# A nanobody against an SbsC C-terminal domain-containing protein

A threonine sits in a loop of this target, just past a lysine and a glycine and just ahead of two aspartates. Its small side chain offers a hydroxyl for hydrogen bonding and a methyl group for nonpolar contact, and the starting nanobody approached it from several sides.

The target was an S-layer protein SbsC C-terminal domain-containing protein, possibly just one domain of it, and the binder was a 115-residue nanobody. All structures and binding changes here were computed, not measured, with each outcome reflecting how a predictive model rated that variant's interface.

Target sequence: MTSLTVTSVAGSTSGSTAITVEPGLSSGNSYKYKTAANPTMPSTGQECKTGYTAWKGTDDIAATAGQKIVVAEVDANNKCVGAGMTAVTVKE

Starting nanobody: QVQLVESGGALVQPGGSLRLSCAASGFTISNKLVRWYRQAPGKEREWVAGMGSRNGGISYEDSVKGRFTISRDDARNTVYLQMNSLKPEDTAVYYCNVVLPEQYWGQGTQVTVSS

In silico complex, binder last:
Amino acid sequence: MTSLTVTSVAGSTSGSTAITVEPGLSSGNSYKYKTAANPTMPSTGQECKTGYTAWKGTDDIAATAGQKIVVAEVDANNKCVGAGMTAVTVKE
Amino acid sequence: QVQLVESGGALVQPGGSLRLSCAASGFTISNKLVRWYRQAPGKEREWVAGMGSRNGGISYEDSVKGRFTISRDDARNTVYLQMNSLKPEDTAVYYCNVVLPEQYWGQGTQVTVSS
Repeated sequence: MTSLTVTSVAGSTSGSTAITVEPGLSSGNSYKYKTAANPTMPSTGQECKTGYTAWKGTDDIAATAGQKIVVAEVDANNKCVGAGMTAVTVKE
Repeated sequence: QVQLVESGGALVQPGGSLRLSCAASGFTISNKLVRWYRQAPGKEREWVAGMGSRNGGISYEDSVKGRFTISRDDARNTVYLQMNSLKPEDTAVYYCNVVLPEQYWGQGTQVTVSS
């Protein structure tokens, strides 16, 4: 599983975070995410559906201060091929 | 010093096209998260399009998908927004944005779509 570097900075509106991910999205893949106080990292090939939200990849994400975010890169079958996690910074 | 300068905003008729440019200085746009936002009078600024570290990271707000295209020219250090099939609802000030890791904003360029 590819280790994604996930960075969070305050978003553009109150209660949002801007997330950047490296390396970037591979063709044919998409992003899923989840936020929680202590979210669990997905395993390679895990289907990311329960508890995950689709993310377009360049828009801000609604989040709560004190949470962490797991970002998963998934293939066309929603199977995890990469993941990373960071503490969330939100715009107040 | 990081700067973003938008240009290309104009008055156009519905159905028309415009190409916005965002010239960047003080950093290189290659593989950076670059975004376009817009703000209509009396509304909050809204995300329109963004381009991540690779072409596979391009995304659009649903109402502009299929009409707008974000691109970048690394040699000119410039981001573009090609806007086709413009509608009166697209009337707004358009802002260029980059995340480095803090967000930086341009001053905006006015697009007006009116008969």

Numbering runs sequentially along each chain and follows no antibody scheme. The threonine was target T58, in the loop from W55 to D60. Beside it lay a strand from A18 to E22, a loop through G24 and L25, and a stretch from V9 to S12.

At the start, nanobody L33, R35, W47 and S59 all touched target T58. Nanobody R35 and D62 formed salt bridges with target D60 and K56, respectively, while CDR3 reached target T20 and A10. A script chose the substitutions, and each candidate was built on the current lead and compared with it.

## I58T

Replacing the nanobody's own residue 58, a CDR2 isoleucine, with threonine was predicted to strengthen binding greatly. Neither side chain made a steady contact with the target. Elsewhere, nanobody R35 gave up its salt bridge with target D60, hydrogen-bonded to the backbone of target I19 and settled against target T58. Nanobody Y37 gained contact with target D60, while W105 left target S12.

The effect was presumably indirect, perhaps through the shape of CDR2, but the contacts did not explain its size. This candidate became the current lead.

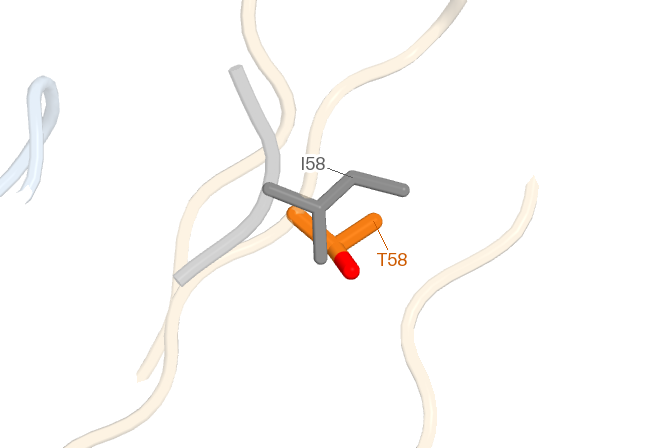
I58T, with no target residue close enough to draw; close-ups show the old side chain in gray, the new one in orange and target residues in blue. Here and below, any dashes link polar atoms that lie close in one sampled model; the text counts only contacts that most of the models share.

## S53G

With S53G in CDR2, predicted affinity was much lower. The serine had hydrogen-bonded to target E22, whereas glycine made no steady contact. Nanobody N55 gained a bond to the backbone of target L25. In this particular design, the serine may have been needed to steady CDR2, a job poorly suited to flexible glycine. The lead stayed as it was.

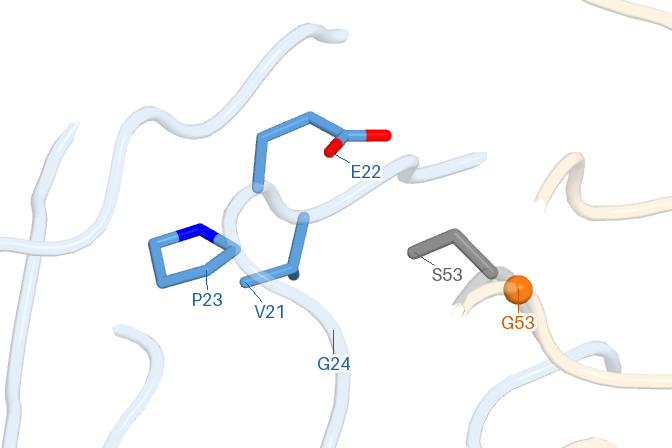
S53G beside target V21, E22, P23 and G24.

## L33F and G50L

Combining L33F in CDR1 with G50L in CDR2 was strongly disfavored by the calculation. L33 had rested against target T20 and T58, and G50 had just grazed target T58. The model could not place the variant with confidence, so there were no new contacts to read. Both substitutions added bulk near the same threonine, making crowding plausible, though neither could be blamed individually. The pair was dropped.

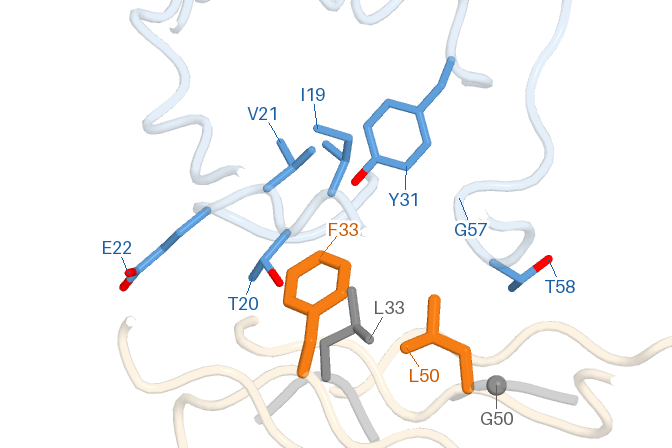
L33F and G50L, with target I19, T20, V21, E22, Y31, G57 and T58.

## L33I

L33I on its own reduced predicted binding. Isoleucine kept the contact with target T20 but lost the one with target T58. The two side chains are equally large, but isoleucine branches closer to the backbone, so leucine's shape probably bridged the two threonines better. Leucine stayed.

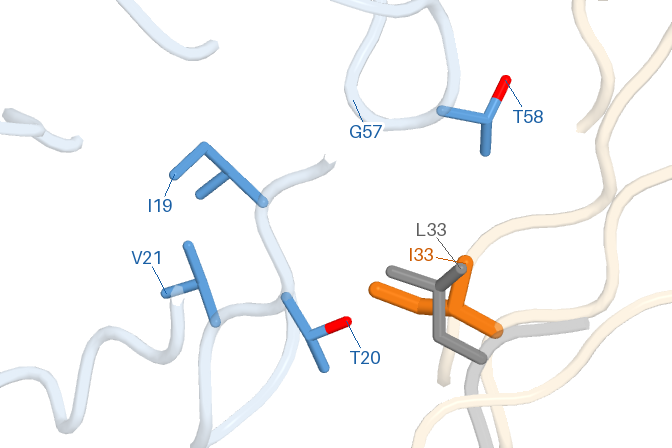
L33I among target I19, T20, V21, G57 and T58.

## R35S

The CDR1 substitution R35S was predicted to weaken binding sharply. Arginine had lain against target T58 and hydrogen-bonded to the backbones of target I19 and T58. With serine, no reliable binding arrangement emerged. So short a side chain probably could not span the gap between strand and loop, and R35 was retained.

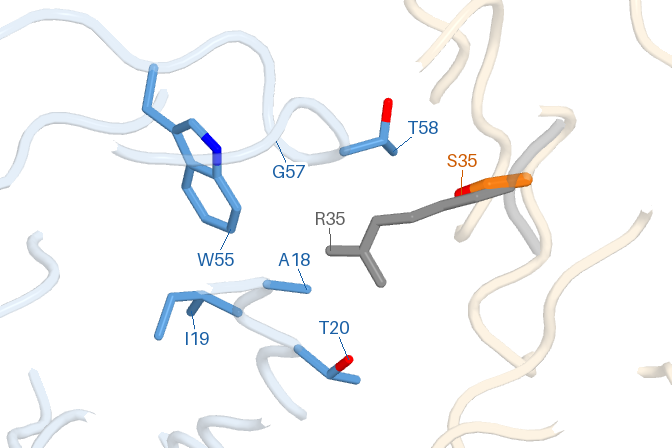
R35S laid onto the earlier design's pose, with target A18, I19, T20, W55, G57 and T58.

## N31H and S53Y

Predicted affinity was far lower when N31H in CDR1 was paired with S53Y in CDR2. N31 had only brushed target E22, and histidine made no steady contact. Tyrosine leaned against E22 in place of the serine's hydrogen bond.

Nanobody R35 also returned to its salt bridge with target D60, losing its bond to target I19 and its close fit against target T58. Larger side chains near target E22 may have disturbed the nanobody's seating, but their effects could not be separated. Neither was kept.

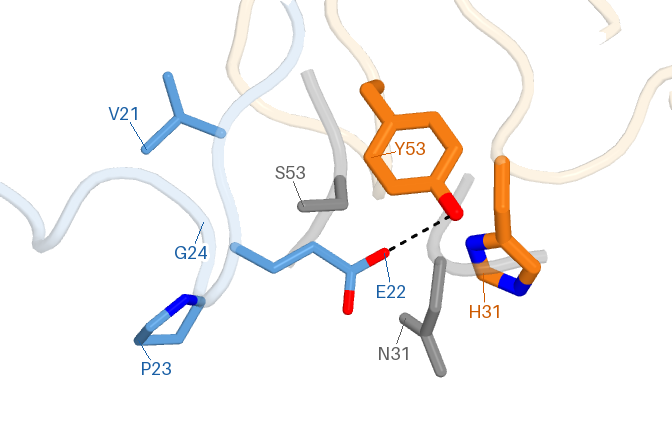
S53Y and N31H, with target V21, E22, P23 and G24.

## G52Q and Q103I

The calculation favored G52Q in CDR2 together with Q103I in CDR3. G52 had scarcely reached target T58. Glutamine lay along target T20 and hydrogen-bonded to the backbones of target I19, V21 and G57. Its amide can both donate and accept hydrogen bonds, which suits exposed backbone.

At position 103, glutamine had touched target V9 and bonded to the backbone of A10, while isoleucine sat against target G11 and S12. The whole pose shifted, with nanobody R35 regaining target D60 and the backbone of nanobody G50 bonding to target T58. Q52 had the more striking contacts, but this comparison could not divide the credit. Both substitutions entered the current lead.

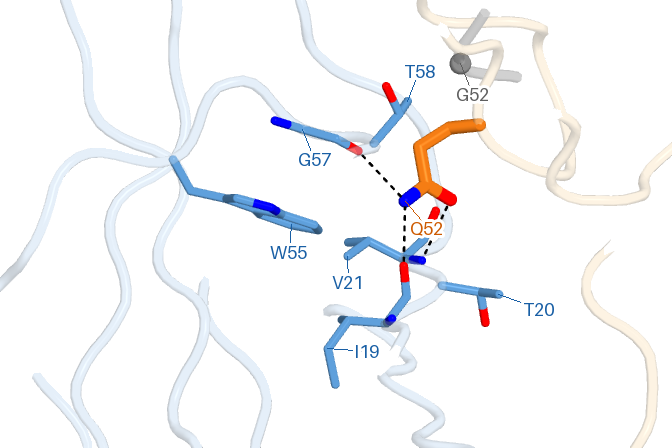
G52Q with target I19, T20, V21, W55, G57 and T58.

## S53G in the presence of Q52 and I103

Tried on the updated lead, S53G left predicted binding essentially unchanged. The hydrogen bond to target E22 vanished again, and glycine only skimmed target E22 and G24. Nanobody N55 again bonded to the backbone of target L25, and V99 gained contact with target T20.

The same substitution had been costly before. One reading is that Q52 now secured CDR2 well enough to make the serine dispensable, although Q52 did lose its bond to target I19 here. With no gain, the lead kept S53.

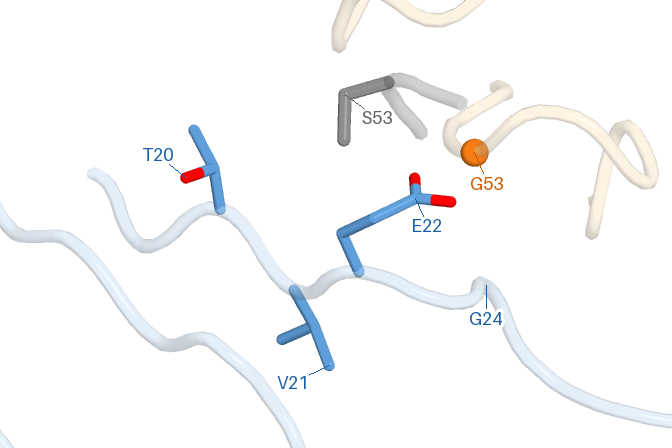
S53G near target T20, V21, E22 and G24.

## R35E

R35E greatly reduced predicted binding. Arginine had touched target T58, bonded to its backbone and paired with target D60, but the glutamate variant could not be positioned confidently. A negative charge near target D59 and D60 would be expected to repel. Since neutral serine had also fared badly, losing arginine's reach and hydrogen-bond donors may have been damaging enough. R35 remained.

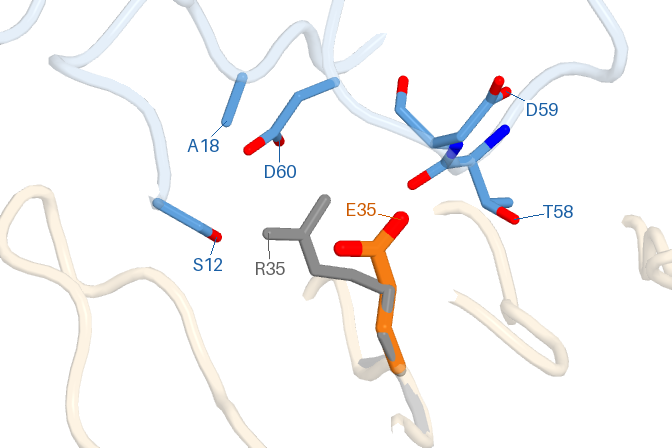
R35E laid onto the earlier design's pose, with target S12, A18, T58, D59 and D60.

## P101G

Predicted affinity held about level with P101G in CDR3. Proline and glycine each made only glancing contact with target V9. Exchanging a rigid residue for a flexible one apparently mattered little at this edge of the interface, and the lead was unchanged.

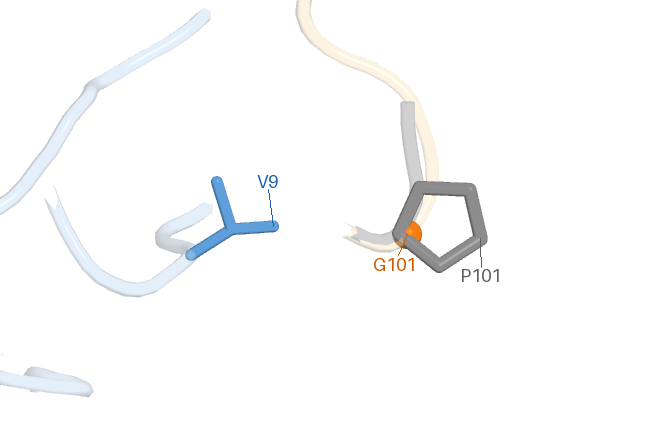
P101G beside target V9.

## Q52S

Shortening residue 52 through Q52S was heavily disfavored by the calculation. Serine only grazed target T58, losing glutamine's contact with target T20 and its bonds to the backbones of target I19, V21 and G57. New bonds from nanobody Y37 and N97 to target S12 evidently did not compensate. Because I103 was still present, this candidate showed that the lead's predicted binding depended on Q52 itself, which was kept.

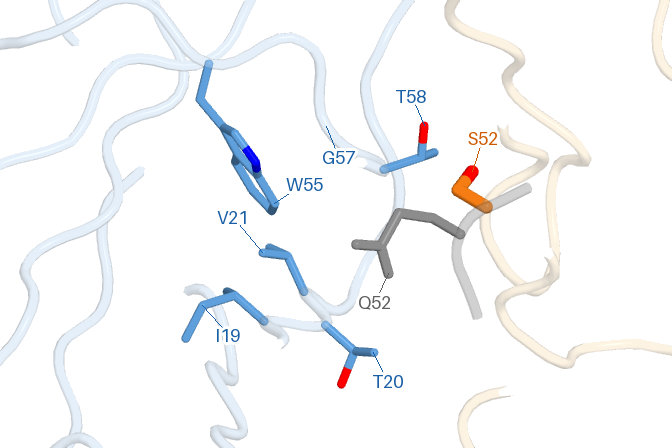
Q52S among target I19, T20, V21, W55, G57 and T58.

## Q52D

Q52D gave a much lower predicted affinity. Like serine, aspartate made only faint contact with target T58 and none of glutamine's backbone bonds, and nanobody S53 also lost target E22. Aspartate is shorter than glutamine and cannot donate hydrogen bonds when charged. Taken with serine, this suggested that polarity was insufficient without glutamine's length and amide. Q52 stayed.

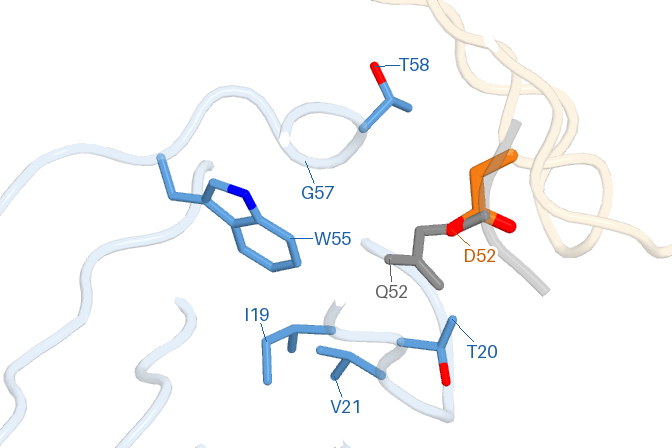
Q52D among target I19, T20, V21, W55, G57 and T58.

## G57Y

The nanobody substitution G57Y, in CDR2, improved predicted binding. Glycine had hardly met target T58. Tyrosine nestled against target L25, Y31, K56, G57 and T58, and hydrogen-bonded to the backbone of K56. Its ring probably covered a partly nonpolar patch that glycine had left open.

Nanobody S53 and R54 lost their side-chain interactions with target E22, although the backbone of R54 gained a bond to it. Nanobody N55 also met target G24, and Y37 bonded to target S12. This candidate became the current lead.

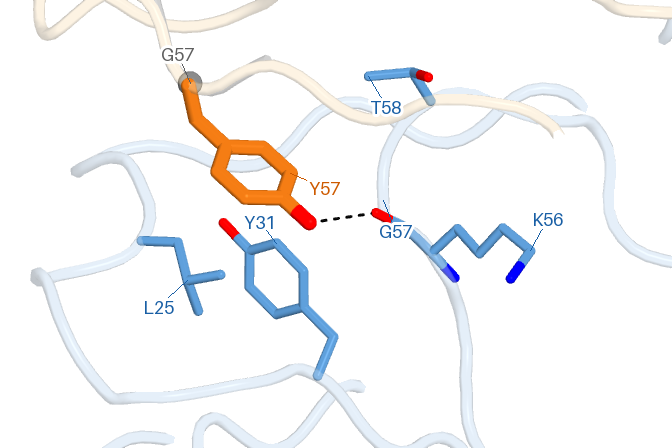
Nanobody G57Y with target L25, Y31, K56, G57 and T58.

## L33Q and N55H

L33Q in CDR1 and N55H in CDR2 were together predicted to weaken binding. Glutamine traded leucine's nonpolar contacts with target T20 and T58 for hydrogen bonds to T20 and the backbone of I19. N55 had touched target G24 and bonded to the backbone of L25, whereas histidine held no steady contact.

Nanobody Q52 also lost its fit against target T20. Either substitution could have been responsible, and the new hydrogen bonds did not rescue the pair. Both were discarded.

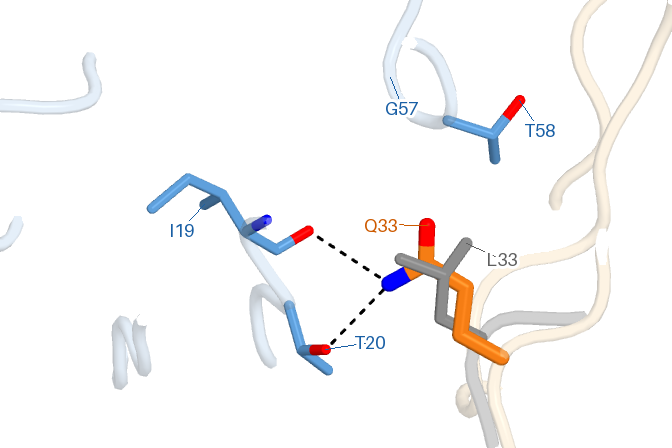
L33Q with target I19, T20, G57 and T58.

## S59H

With S59H in CDR2, predicted binding fell steeply. Serine had hydrogen-bonded to the backbones of target K56 and T58 and to the T58 side chain. Histidine kept only the contact against K56. The bond from nanobody G50 to target T58 disappeared too, as did those from R35 and Y37 to target S12. A small hydroxyl probably fitted this loop in a way that a ring could not, so S59 stayed.

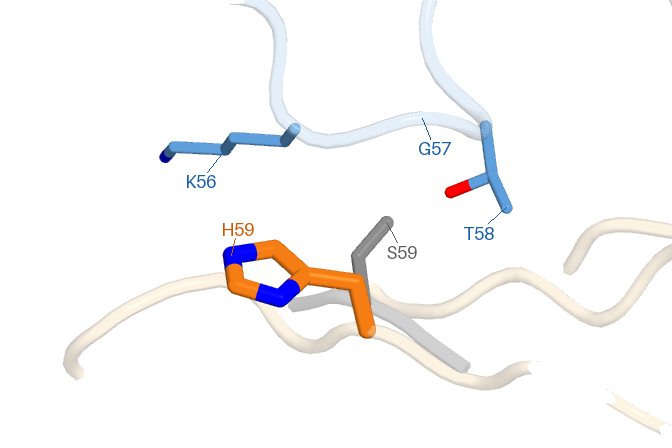
S59H against target K56, G57 and T58.

## Y57W

Y57W made no appreciable difference to predicted affinity. Tryptophan preserved the contacts with target L25, Y31, K56 and G57, but lost target T58 and the bond to the K56 backbone. This suggested that aromatic coverage mattered more than that hydrogen bond, or that the larger ring made up for it. The lead kept tyrosine.

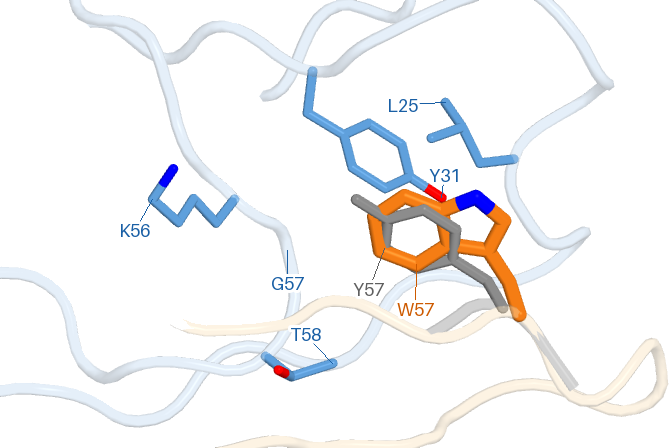
Y57W with target L25, Y31, K56, G57 and T58.

## R35V

The calculation strongly disfavored R35V. In this lead, arginine lay against target T58, bonded to its backbone and to target S12, and formed the salt bridge with target D60. Valine merely brushed T58, and nanobody Y57 lost its close fit against target K56 and T58. A short nonpolar residue thus fared poorly, as serine and glutamate had, pointing to a need for a long, positive hydrogen-bond donor. R35 was retained.

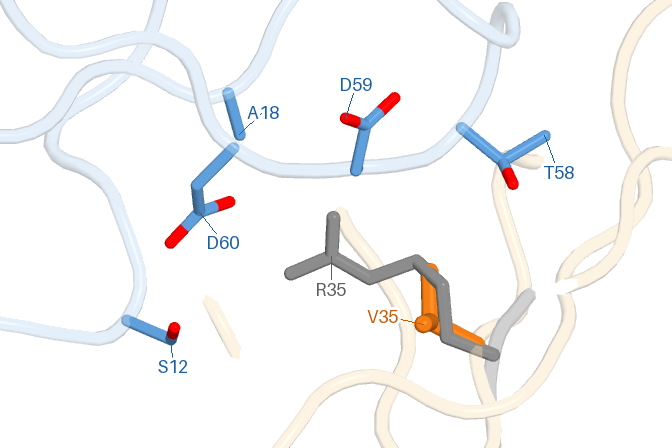
R35V with target S12, A18, T58, D59 and D60.

## G50T and S59L

Pairing G50T with S59L, both in CDR2, was predicted to weaken binding severely. The backbone of G50 had bonded to target T58, and S59 had bonded to target K56 and T58. The variant had no dependable modelled position. Leucine removed the serine hydroxyl, and both substitutions added bulk beside the loop. Since replacing S59 alone had already been costly, the effect of G50T remained unknown. Neither was adopted.

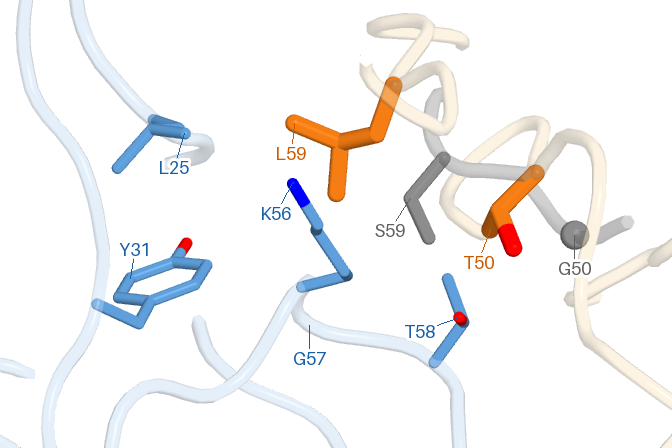
S59L and G50T, with target L25, Y31, K56, G57 and T58.

## The resulting nanobody

The best design overall carried G52Q, G57Y, I58T and Q103I. Its interface was modelled with confidence, and its predicted affinity was much higher than that of the starting nanobody.

Final sequence: QVQLVESGGALVQPGGSLRLSCAASGFTISNKLVRWYRQAPGKEREWVAGMQSRNGYTSYEDSVKGRFTISRDDARNTVYLQMNSLKPEDTAVYYCNVVLPEIYWGQGTQVTVSS

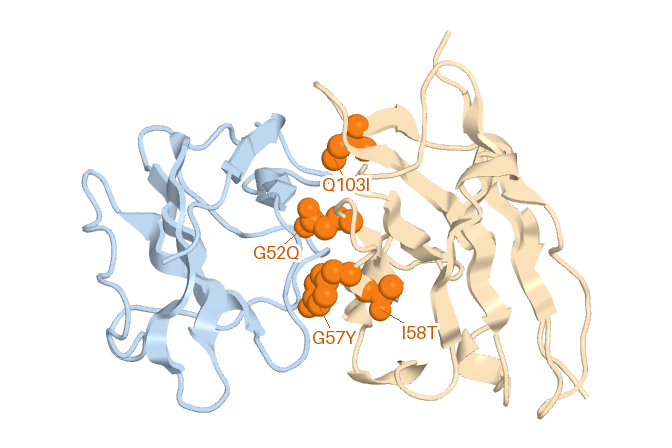
The whole final complex, with the target in pale blue, the nanobody in pale orange and side chains that differ from the start as orange spheres.

## What this target wants from a binder

The predictions favored a binder that surrounded target T58 and hydrogen-bonded to the exposed backbone nearby. On the nanobody, that meant a long, positive arginine at 35 reaching target T58 and D60, a glutamine at 52 linking the I19–V21 strand to target G57, and a small serine at 59 against the K56–T58 loop.

They also favored leucine at nanobody position 33, bridging target T20 and T58, and tyrosine or tryptophan at 57, covering the patch by target L25 and Y31. Threonine was preferred to isoleucine at nanobody position 58 despite making no steady contact. Framework W47 and D62 met the target loop but were never varied, and I103 was never tested alone. Position 101 tolerated glycine, while position 53 did so only in the later design.

The changes to avoid, by these predictions, were shortening residue 35 or 52, making either acidic, and putting a larger side chain at 59. Added bulk at 50 also looked risky, although it was only tried alongside other substitutions.